The target is the bacterial divalent-cation tolerance protein CutA.

Target sequence: MAEAVVAMTTTNTEREAKSLASLLVSKRCAACVQIVSKINSVYEWEGEIHSDQEYLLMIKTQEKLVDKVKNLIIENHSYEVPEFLVLPVVDSTEDYMNWICRVTK

Starting antibody Fv, with its heavy chain (HC) and light chain (LC) each numbered sequentially: VH: QVQLVQSGAEVKKPGSSVKVSCKASGYTFTSIRINWVRQAPGQGLEWMGRINPYNGNTDYNGKFKGRVTITADKSTSTAYMELSSLRSEDTAVYYCARGGLKPRALAYWGQGTLVTVSS VL: DIVMTQTPLSLPVTPGEPASISCRSSKSFDDPLALLFIYWYLQKPGQSPQLLIYQLSLRASGVPDRFSGSGSGTDFTLKISRVEAEDVGVYYCAQDLNRRPTFGGGTKVEIK

Co-folded model of the target and the binder:
Amino acid sequence: MAEAVVAMTTTNTEREAKSLASLLVSKRCAACVQIVSKINSVYEWEGEIHSDQEYLLMIKTQEKLVDKVKNLIIENHSYEVPEFLVLPVVDSTEDYMNWICRVTK
Amino acid sequence: QVQLVQSGAEVKKPGSSVKVSCKASGYTFTSIRINWVRQAPGQGLEWMGRINPYNGNTDYNGKFKGRVTITADKSTSTAYMELSSLRSEDTAVYYCARGGLKPRALAYWGQGTLVTVSS
Amino acid sequence: DIVMTQTPLSLPVTPGEPASISCRSSKSFDDPLALLFIYWYLQKPGQSPQLLIYQLSLRASGVPDRFSGSGSGTDFTLKISRVEAEDVGVYYCAQDLNRRPTFGGGTKVEIK
């Protein structure tokens, strides 16, 4: 049985988010990348609290492709310390899972 | 407040080595890569290499292959750049520098260390 | 290595007037992701370099809005809408595609 995940990363511009999404899909390492426009990220960095607007990418793929997705993000992301988190998919519909497996390799 | 404080100026003879230190403060030393960039007198900037202090992984400019070694000491929050087999054309100001969380570009620079190579 | 060629080498300016610095790369930056690795630095007299522009057109923290970056393909431009006396120094374009940074030769901006 194929196992699906949702990988997540963020960018500071919509242009980068769209370009990364296109790269991942064209390389067939993601079935779908949803871009959530302008989230507010609140975090501590170097002793200060920051509040920034970002774009959230939700990347639907197979668990076996996580390393490929991670490497593409590391190579192409404009941040020095980009977010990369992976969440397991615990349930889905059969047709959706079959589609993810057909379009990714 | 992020600071990168480098060791003092050095005068060296051709054929010797120099080791420049870069002490980091105001942030978690292992969270960000440290880069080394040099500038010969009256010249532009030249990237030499970098280190990830978390795992010690390095990348070097091939022009310096075999002559540059970059290290990091987590216990003292200090990065080092050692350049061996010095030549007169290695006379330069040597900088350590790092990016920010988001900008990969070098947002923070040390004060520079003048290394003079002369007979 | 990607060569970055700056023009002019020296740029005498009058305070209050605009200035423009050009940078040309030896490789075309046609991929939109590649453009994210075009930067500009300023080195004021006697100081370390400071970041001005990253991701082609984004100003670094504390950089006034009179500075702007743009470009595509092989041609990149830094503009200063109204030069001030504090803007003197050497400006460098840079690229960091594939984490292999190279810098332009510099443009010295001076008050005439």

All structures and binding effects here are model predictions, and experiments might show otherwise.

## Variant 1: HC 108

HC Tyr108→His leaves predicted binding about the same, and the starting sequence remains the working design. The tyrosine only grazes target Glu46 and the histidine makes no lasting contact, so little seems to be at stake here.

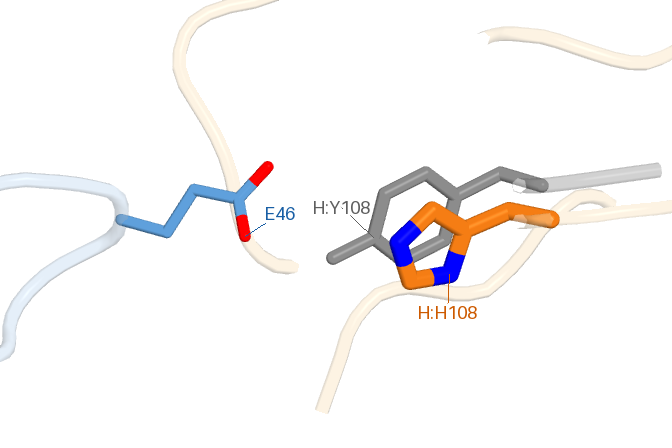
HC Tyr108→His near target Glu46, with the old side chain gray, the new one orange and target residues blue. Here and below, any dashes link polar atoms that lie close in one sampled model; some don't hold up in repeat predictions, and the text doesn't count them.

## Variant 2: LC 33 and 55

With LC Leu33→Ser and LC Gln55→Ser, predicted binding is weaker, and neither swap is kept. The leucine packs against target Ser19, Leu20, Leu23 and Asn76, whereas serine offers only a hydrogen bond to Ser19. Shortening LC Gln55 removes its hydrogen bonds to target Asn12 and Ser78. Either loss could account for the result.

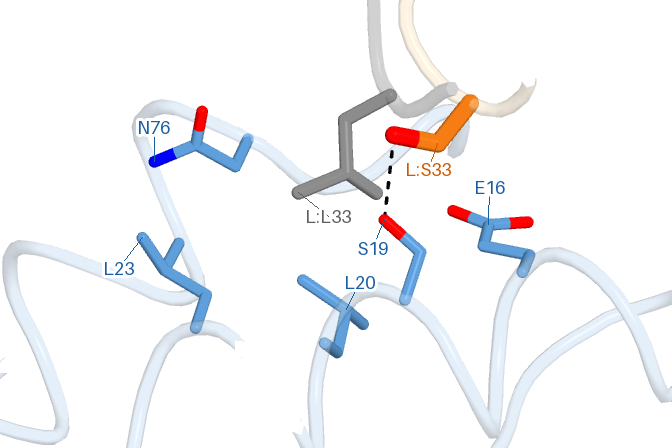
LC Leu33→Ser with target Ser19, Leu20, Leu23 and Asn76.

## Variant 3: LC 54

LC Tyr54→Trp is predicted to bind better and becomes the working design. At this framework position, tyrosine just brushes target Asn12, while tryptophan rests against Asn12, Ser78 and Tyr79. The larger ring probably fills space that tyrosine leaves open. Next door, the LC Gln55 backbone gains a hydrogen bond to target Arg15.

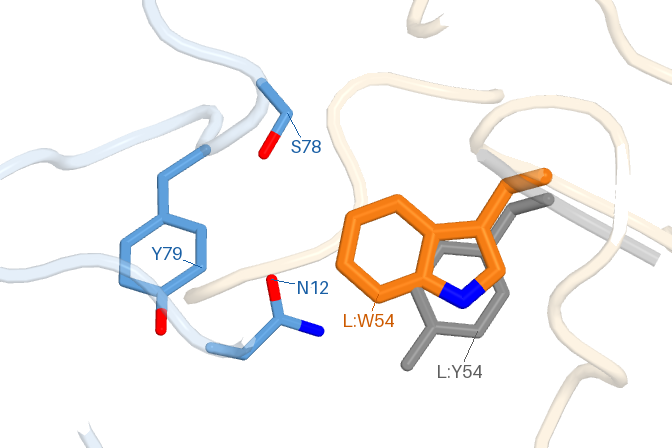
LC Tyr54→Trp with target Asn12, Ser78 and Tyr79.

## Variant 4: LC 36

Predicted affinity is far lower with LC Leu36→Thr, which is dropped. Leucine in this CDR-L1 position lies against target Glu16 and Ser78, but threonine only skims Arg15. LC Leu33 also loses its packing on target Ser19, Leu20 and Leu23, suggesting that the short, β-branched residue unsettles the loop.

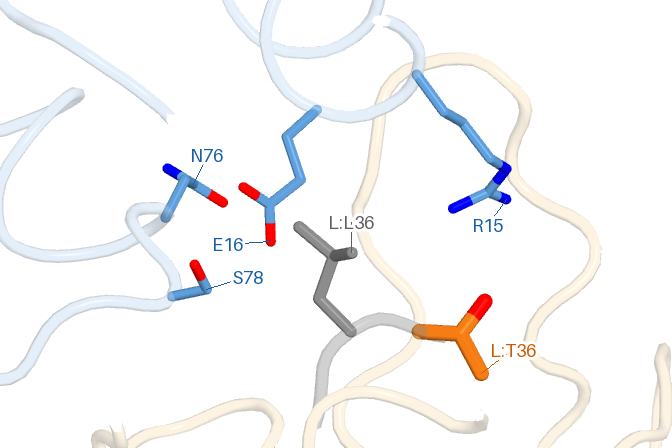
LC Leu36→Thr with target Arg15, Glu16 and Ser78.

## Variant 5: HC 32

HC Ile32→Leu makes no clear difference to predicted binding and is not retained. The CDR-H1 side chain trades packing on target Glu80 for packing on Trp45, apparently an even exchange.

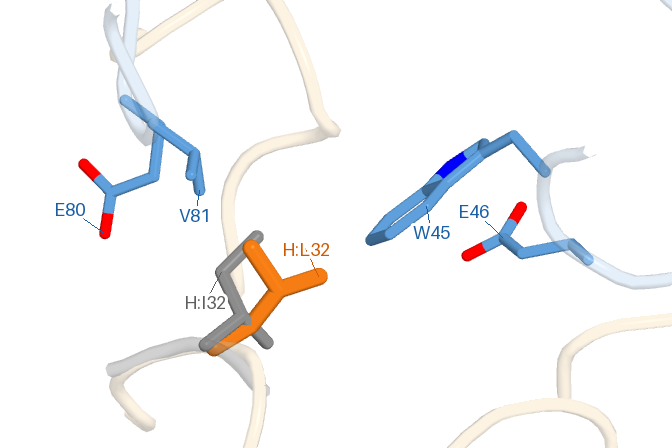
HC Ile32→Leu with target Trp45 and Glu80.

## Variant 6: HC 101, LC 32 and 54

Combining HC Leu101→Gly, LC Pro32→Asp and LC Trp54→Tyr gives weaker predicted binding, so the working design stands. Glycine preserves the CDR-H3 backbone hydrogen bonds to target Glu80 and Val81 but gives up leucine's packing on Tyr43, Trp45 and Val81. The return to tyrosine undoes the gain of variant 3. The aspartate's new contact with target Arg15 does not appear to offset these losses.

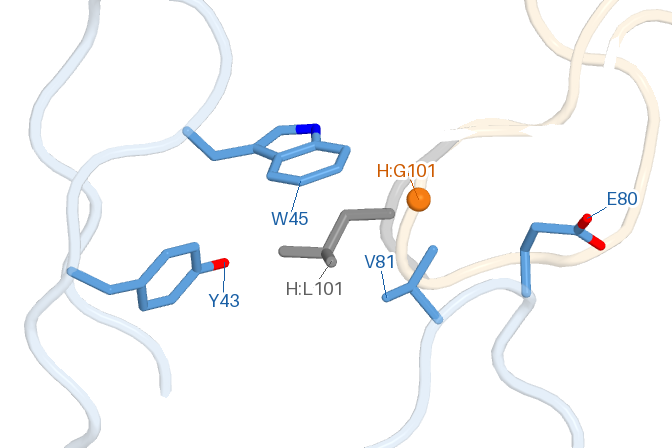
HC Leu101→Gly with target Tyr43, Trp45, Glu80 and Val81.

## Variant 7: HC 99 and 101

HC Gly99→Pro together with HC Leu101→Met yields higher predicted affinity, and both enter the working design. Proline packs against target Glu80, where glycine had no stable contact, and may also stiffen CDR-H3. Methionine keeps leucine's backbone hydrogen bonds and its hydrophobic contacts with target Tyr43, Trp45 and Val81, while HC Ile32 gains packing on Trp45. The share of each swap is unresolved.

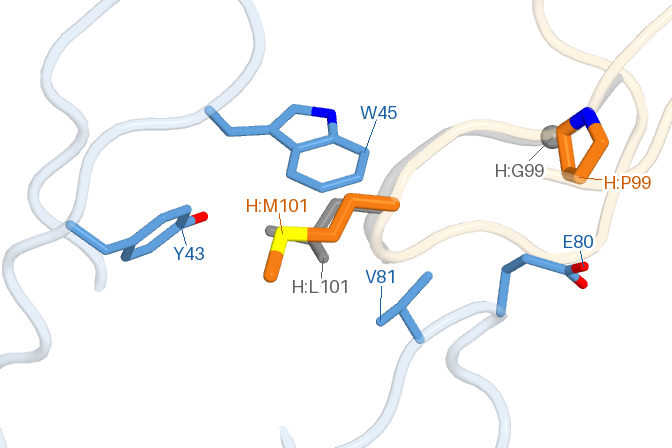
HC Leu101→Met and HC Gly99→Pro with target Tyr43, Trp45, Glu80 and Val81.

## Variant 8: HC 100, LC 35 and 36

Predicted binding is essentially unchanged by HC Gly100→Asn, LC Leu35→Ile and LC Leu36→Asn, and the set is not adopted. HC Asn100 hydrogen-bonds to target Trp45, and LC Ile35 reaches target Arg15. LC Asn36 hydrogen-bonds to Arg15 too, but forfeits leucine's packing on Glu16 and Ser78. Gains and losses may cancel.

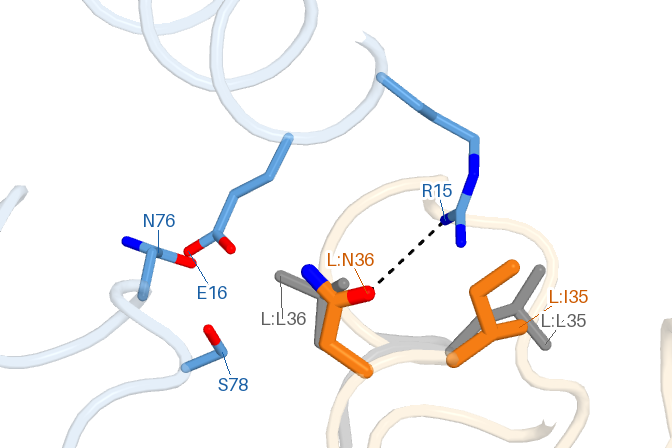
LC Leu36→Asn and LC Leu35→Ile with target Arg15, Glu16 and Ser78.

## Variant 9: LC 37

LC Phe37→Gly is predicted to bind worse, so phenylalanine stays. Its ring covers target Asn76, His77 and Ser78, and glycine leaves that stretch unengaged. New hydrogen bonds from HC Arg104 and LC Arg99 to the target backbone seem a poor substitute for the aromatic packing.

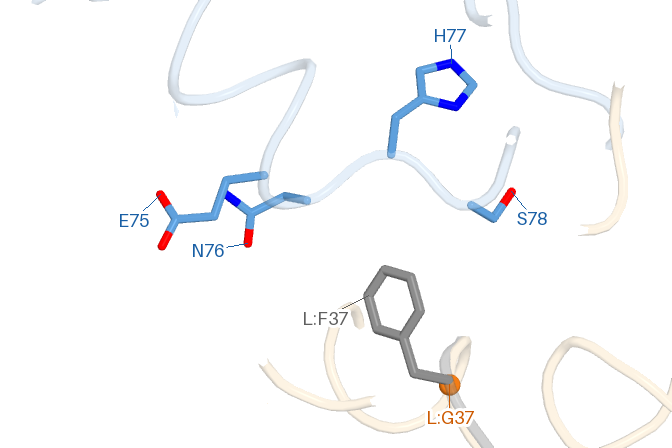
LC Phe37→Gly with target Asn76, His77 and Ser78.

## Variant 10: HC 104, LC 33 and 36

With HC Arg104→His, LC Leu33→Ala and LC Leu36→Tyr, predicted binding is far weaker, and all are discarded. The complex cannot be modelled reliably, so the new contacts are unknown. In the working design, the arginine hydrogen-bonds to the backbone of target His77 and lies along Ser78, Tyr79 and Glu80, while the leucines pack on the helix spanning target Glu16 to Leu23. Disturbing these together may leave too little to hold the pose.

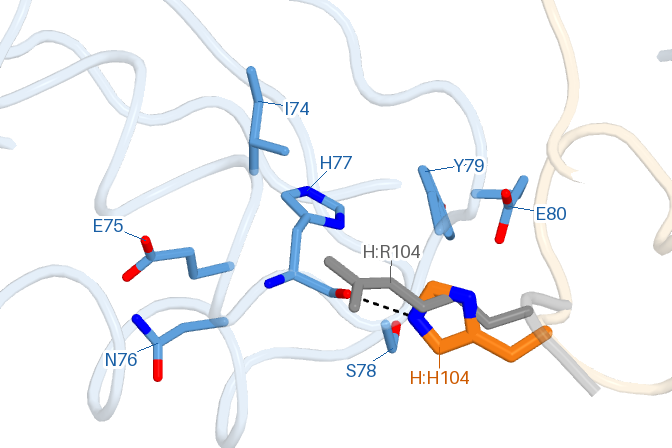
HC Arg104→His with target His77, Ser78, Tyr79 and Glu80.

## Variant 11: HC 31 and 101, LC 36

HC Ser31→Asn, HC Met101→Gly and LC Leu36→Tyr give much lower predicted affinity and are set aside. HC 31 stays in marginal contact with target Trp45 and Val81. Glycine at HC 101 again retains the backbone hydrogen bonds without the packing on target Tyr43, Trp45 and Val81, a plausible cost. The tyrosine packs and hydrogen-bonds with target Arg15 and Glu16 but loses Ser78, and its own effect cannot be separated.

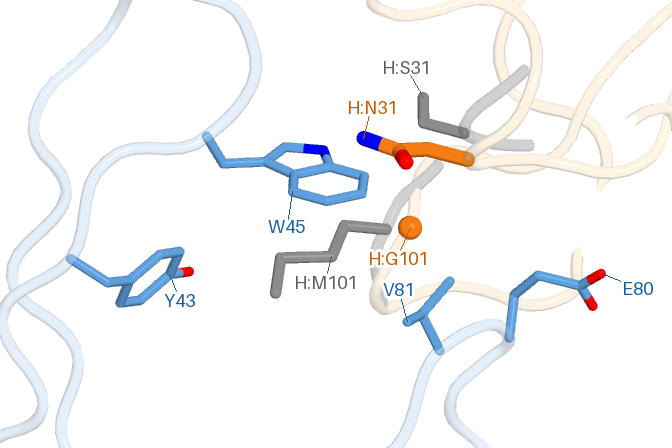
HC Met101→Gly and HC Ser31→Asn with target Tyr43, Trp45 and Val81.

## Variant 12: HC 100

Alone, HC Gly100→Asn is predicted to bind about as well as the working design, which is unchanged. A hydrogen bond to target Trp45 replaces a glancing contact with Glu80. The bond may simply repay the cost of stripping water from the polar groups.

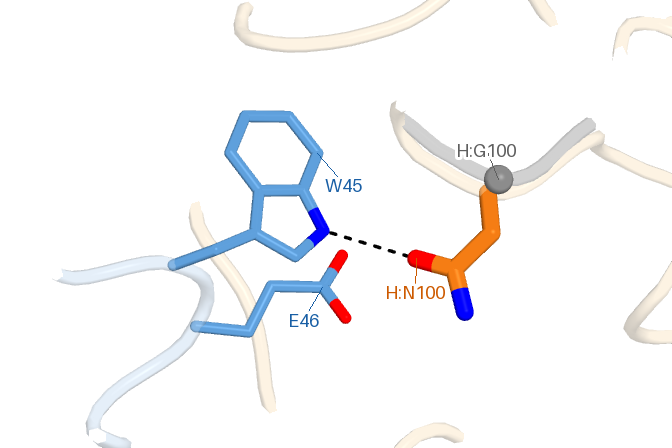
HC Gly100→Asn with target Trp45 and Glu46.

## Variant 13: HC 27, 98 and 100

Predicted binding is weaker after HC Tyr27→Glu, HC Arg98→His and HC Gly100→Lys, and none is carried forward. Target Glu46 loses both the tyrosine's packing and the arginine's salt bridge, and now has a like charge nearby. HC Thr28 picks up contacts with target Trp45 and Glu46, apparently not enough to compensate. The lysine only brushes target Glu80 and forms no salt bridge.

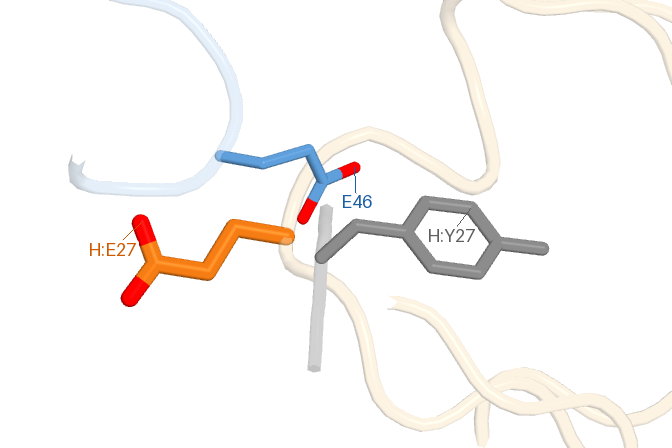
HC Tyr27→Glu beside target Glu46.

## Variant 14: HC 108, LC 36

The pair HC Tyr108→Thr and LC Leu36→Phe is predicted to bind worse and is dropped. Threonine loses only a faint contact with target Glu46, and phenylalanine keeps the packing on target Glu16 and Ser78 while adding Arg15. The contacts do not explain the decline, although the tyrosine variants also hint that a ring suits LC 36 poorly.

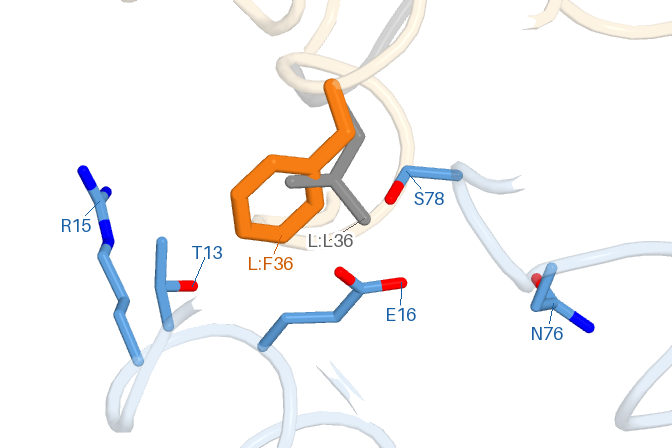
LC Leu36→Phe with target Arg15, Glu16 and Ser78.

## Variant 15: HC 100, LC 36 and 56

HC Gly100→Asn, LC Leu36→Asn and LC Leu56→Lys produce stronger predicted binding and join the working design. HC Asn100 again bonds to target Trp45. LC Asn36 now hydrogen-bonds to target Arg15, Glu16 and the Asn76 backbone while packing on Ser78, as befits an amide that both donates and accepts. LC Gln55 and the LC Pro32 backbone also gain hydrogen bonds to target Arg15.

LC 56 has no stable target contact before or after. Yet variant 8 carries the same asparagines with no gain, so adding LC Lys56 or retaining LC Leu35 may help this network form.

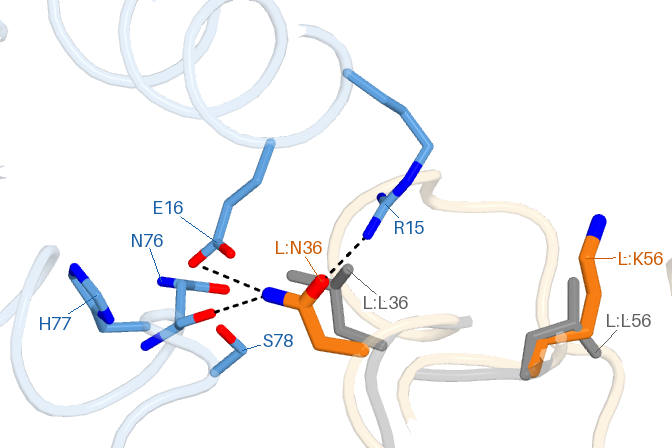
LC Leu36→Asn and LC Leu56→Lys with target Arg15, Glu16, Asn76 and Ser78.

## Variant 16: LC 54

Predicted affinity is lower with LC Trp54→Met, and tryptophan is retained. Methionine holds none of the ring's contacts with target Asn12, Ser78 and Tyr79. CDR-H3 contacts shift as well: HC Asn100 loses its bond to target Trp45, and HC Met101 loses Tyr43 and its backbone bond to Val81. The tryptophan may therefore help seat the whole Fv.

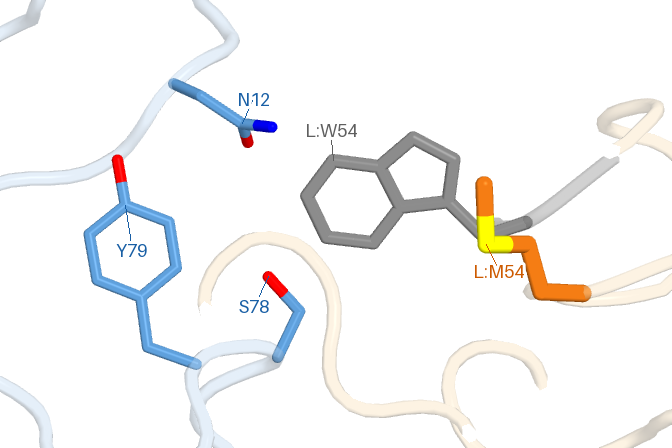
LC Trp54→Met with target Asn12, Ser78 and Tyr79.

## Variant 17: LC 33 and 54

LC Leu33→Met with LC Trp54→Phe is predicted to bind far worse, and neither is kept. Methionine still packs on target Ser19, Leu20 and Asn76 but misses Leu23. Phenylalanine, like tyrosine, only grazes target Asn12, suggesting that a single ring is too small. LC Asn36 and LC Gln55 also lose hydrogen bonds to target Arg15.

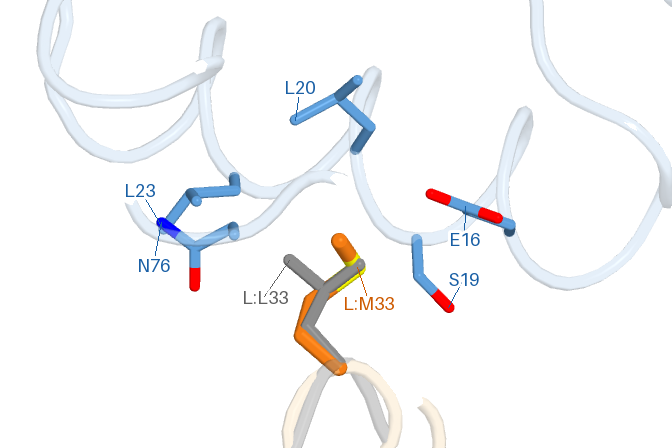
LC Leu33→Met with target Ser19, Leu20, Leu23 and Asn76.

## Final design and target preferences

The best design is variant 15, which carries HC Gly99→Pro, Gly100→Asn and Leu101→Met, and LC Leu36→Asn, Tyr54→Trp and Leu56→Lys. Its interface is modelled confidently, and it is predicted to bind far better than the starting Fv.

Final sequence: VH: QVQLVQSGAEVKKPGSSVKVSCKASGYTFTSIRINWVRQAPGQGLEWMGRINPYNGNTDYNGKFKGRVTITADKSTSTAYMELSSLRSEDTAVYYCARPNMKPRALAYWGQGTLVTVSS VL: DIVMTQTPLSLPVTPGEPASISCRSSKSFDDPLALNFIYWYLQKPGQSPQLLIWQKSLRASGVPDRFSGSGSGTDFTLKISRVEAEDVGVYYCAQDLNRRPTFGGGTKVEIK

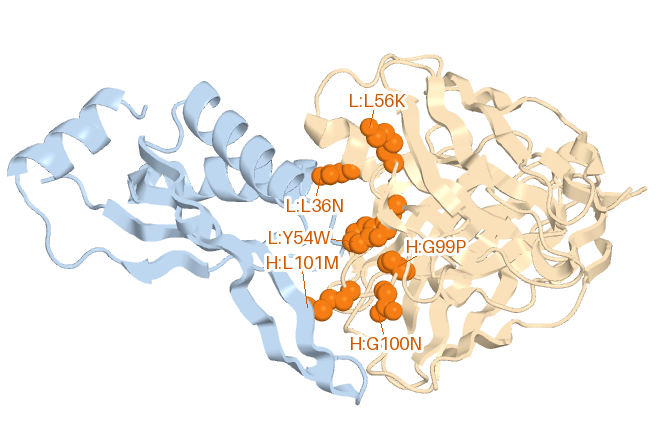
The final complex, with the target pale blue, the binder pale orange and side chains that differ from the start as orange spheres.

The predictions favor firm packing on both sides of the target's Asn76–Val81 stretch. On the HC side, that means leucine or methionine at HC 101 against target Tyr43, Trp45 and Val81, with methionine alongside HC Pro99 faring best. On the LC side, it means tryptophan at LC 54 against target Asn12, Ser78 and Tyr79, phenylalanine at LC 37 over Asn76 and His77, and leucine at LC 33 on Leu20 and Leu23.

Polar target groups are best matched by HC Arg104 along the backbone around His77, and by LC Gln55 and, in the right surroundings, LC Asn36 near Arg15. The modelled salt bridges also favor basic residues: HC Arg98 for target Glu46, HC Arg33 and LC Arg99 for Glu80, and HC Lys102 for Asp52 and Glu54, though none is tested alone.

The predictions argue against glycine at HC 101 or LC 37, smaller residues at LC 54, and threonine at LC 36. On the evidence of combined swaps only, they also disfavor rings at LC 36, replacing LC Leu33, and removing the tyrosine and arginine around target Glu46.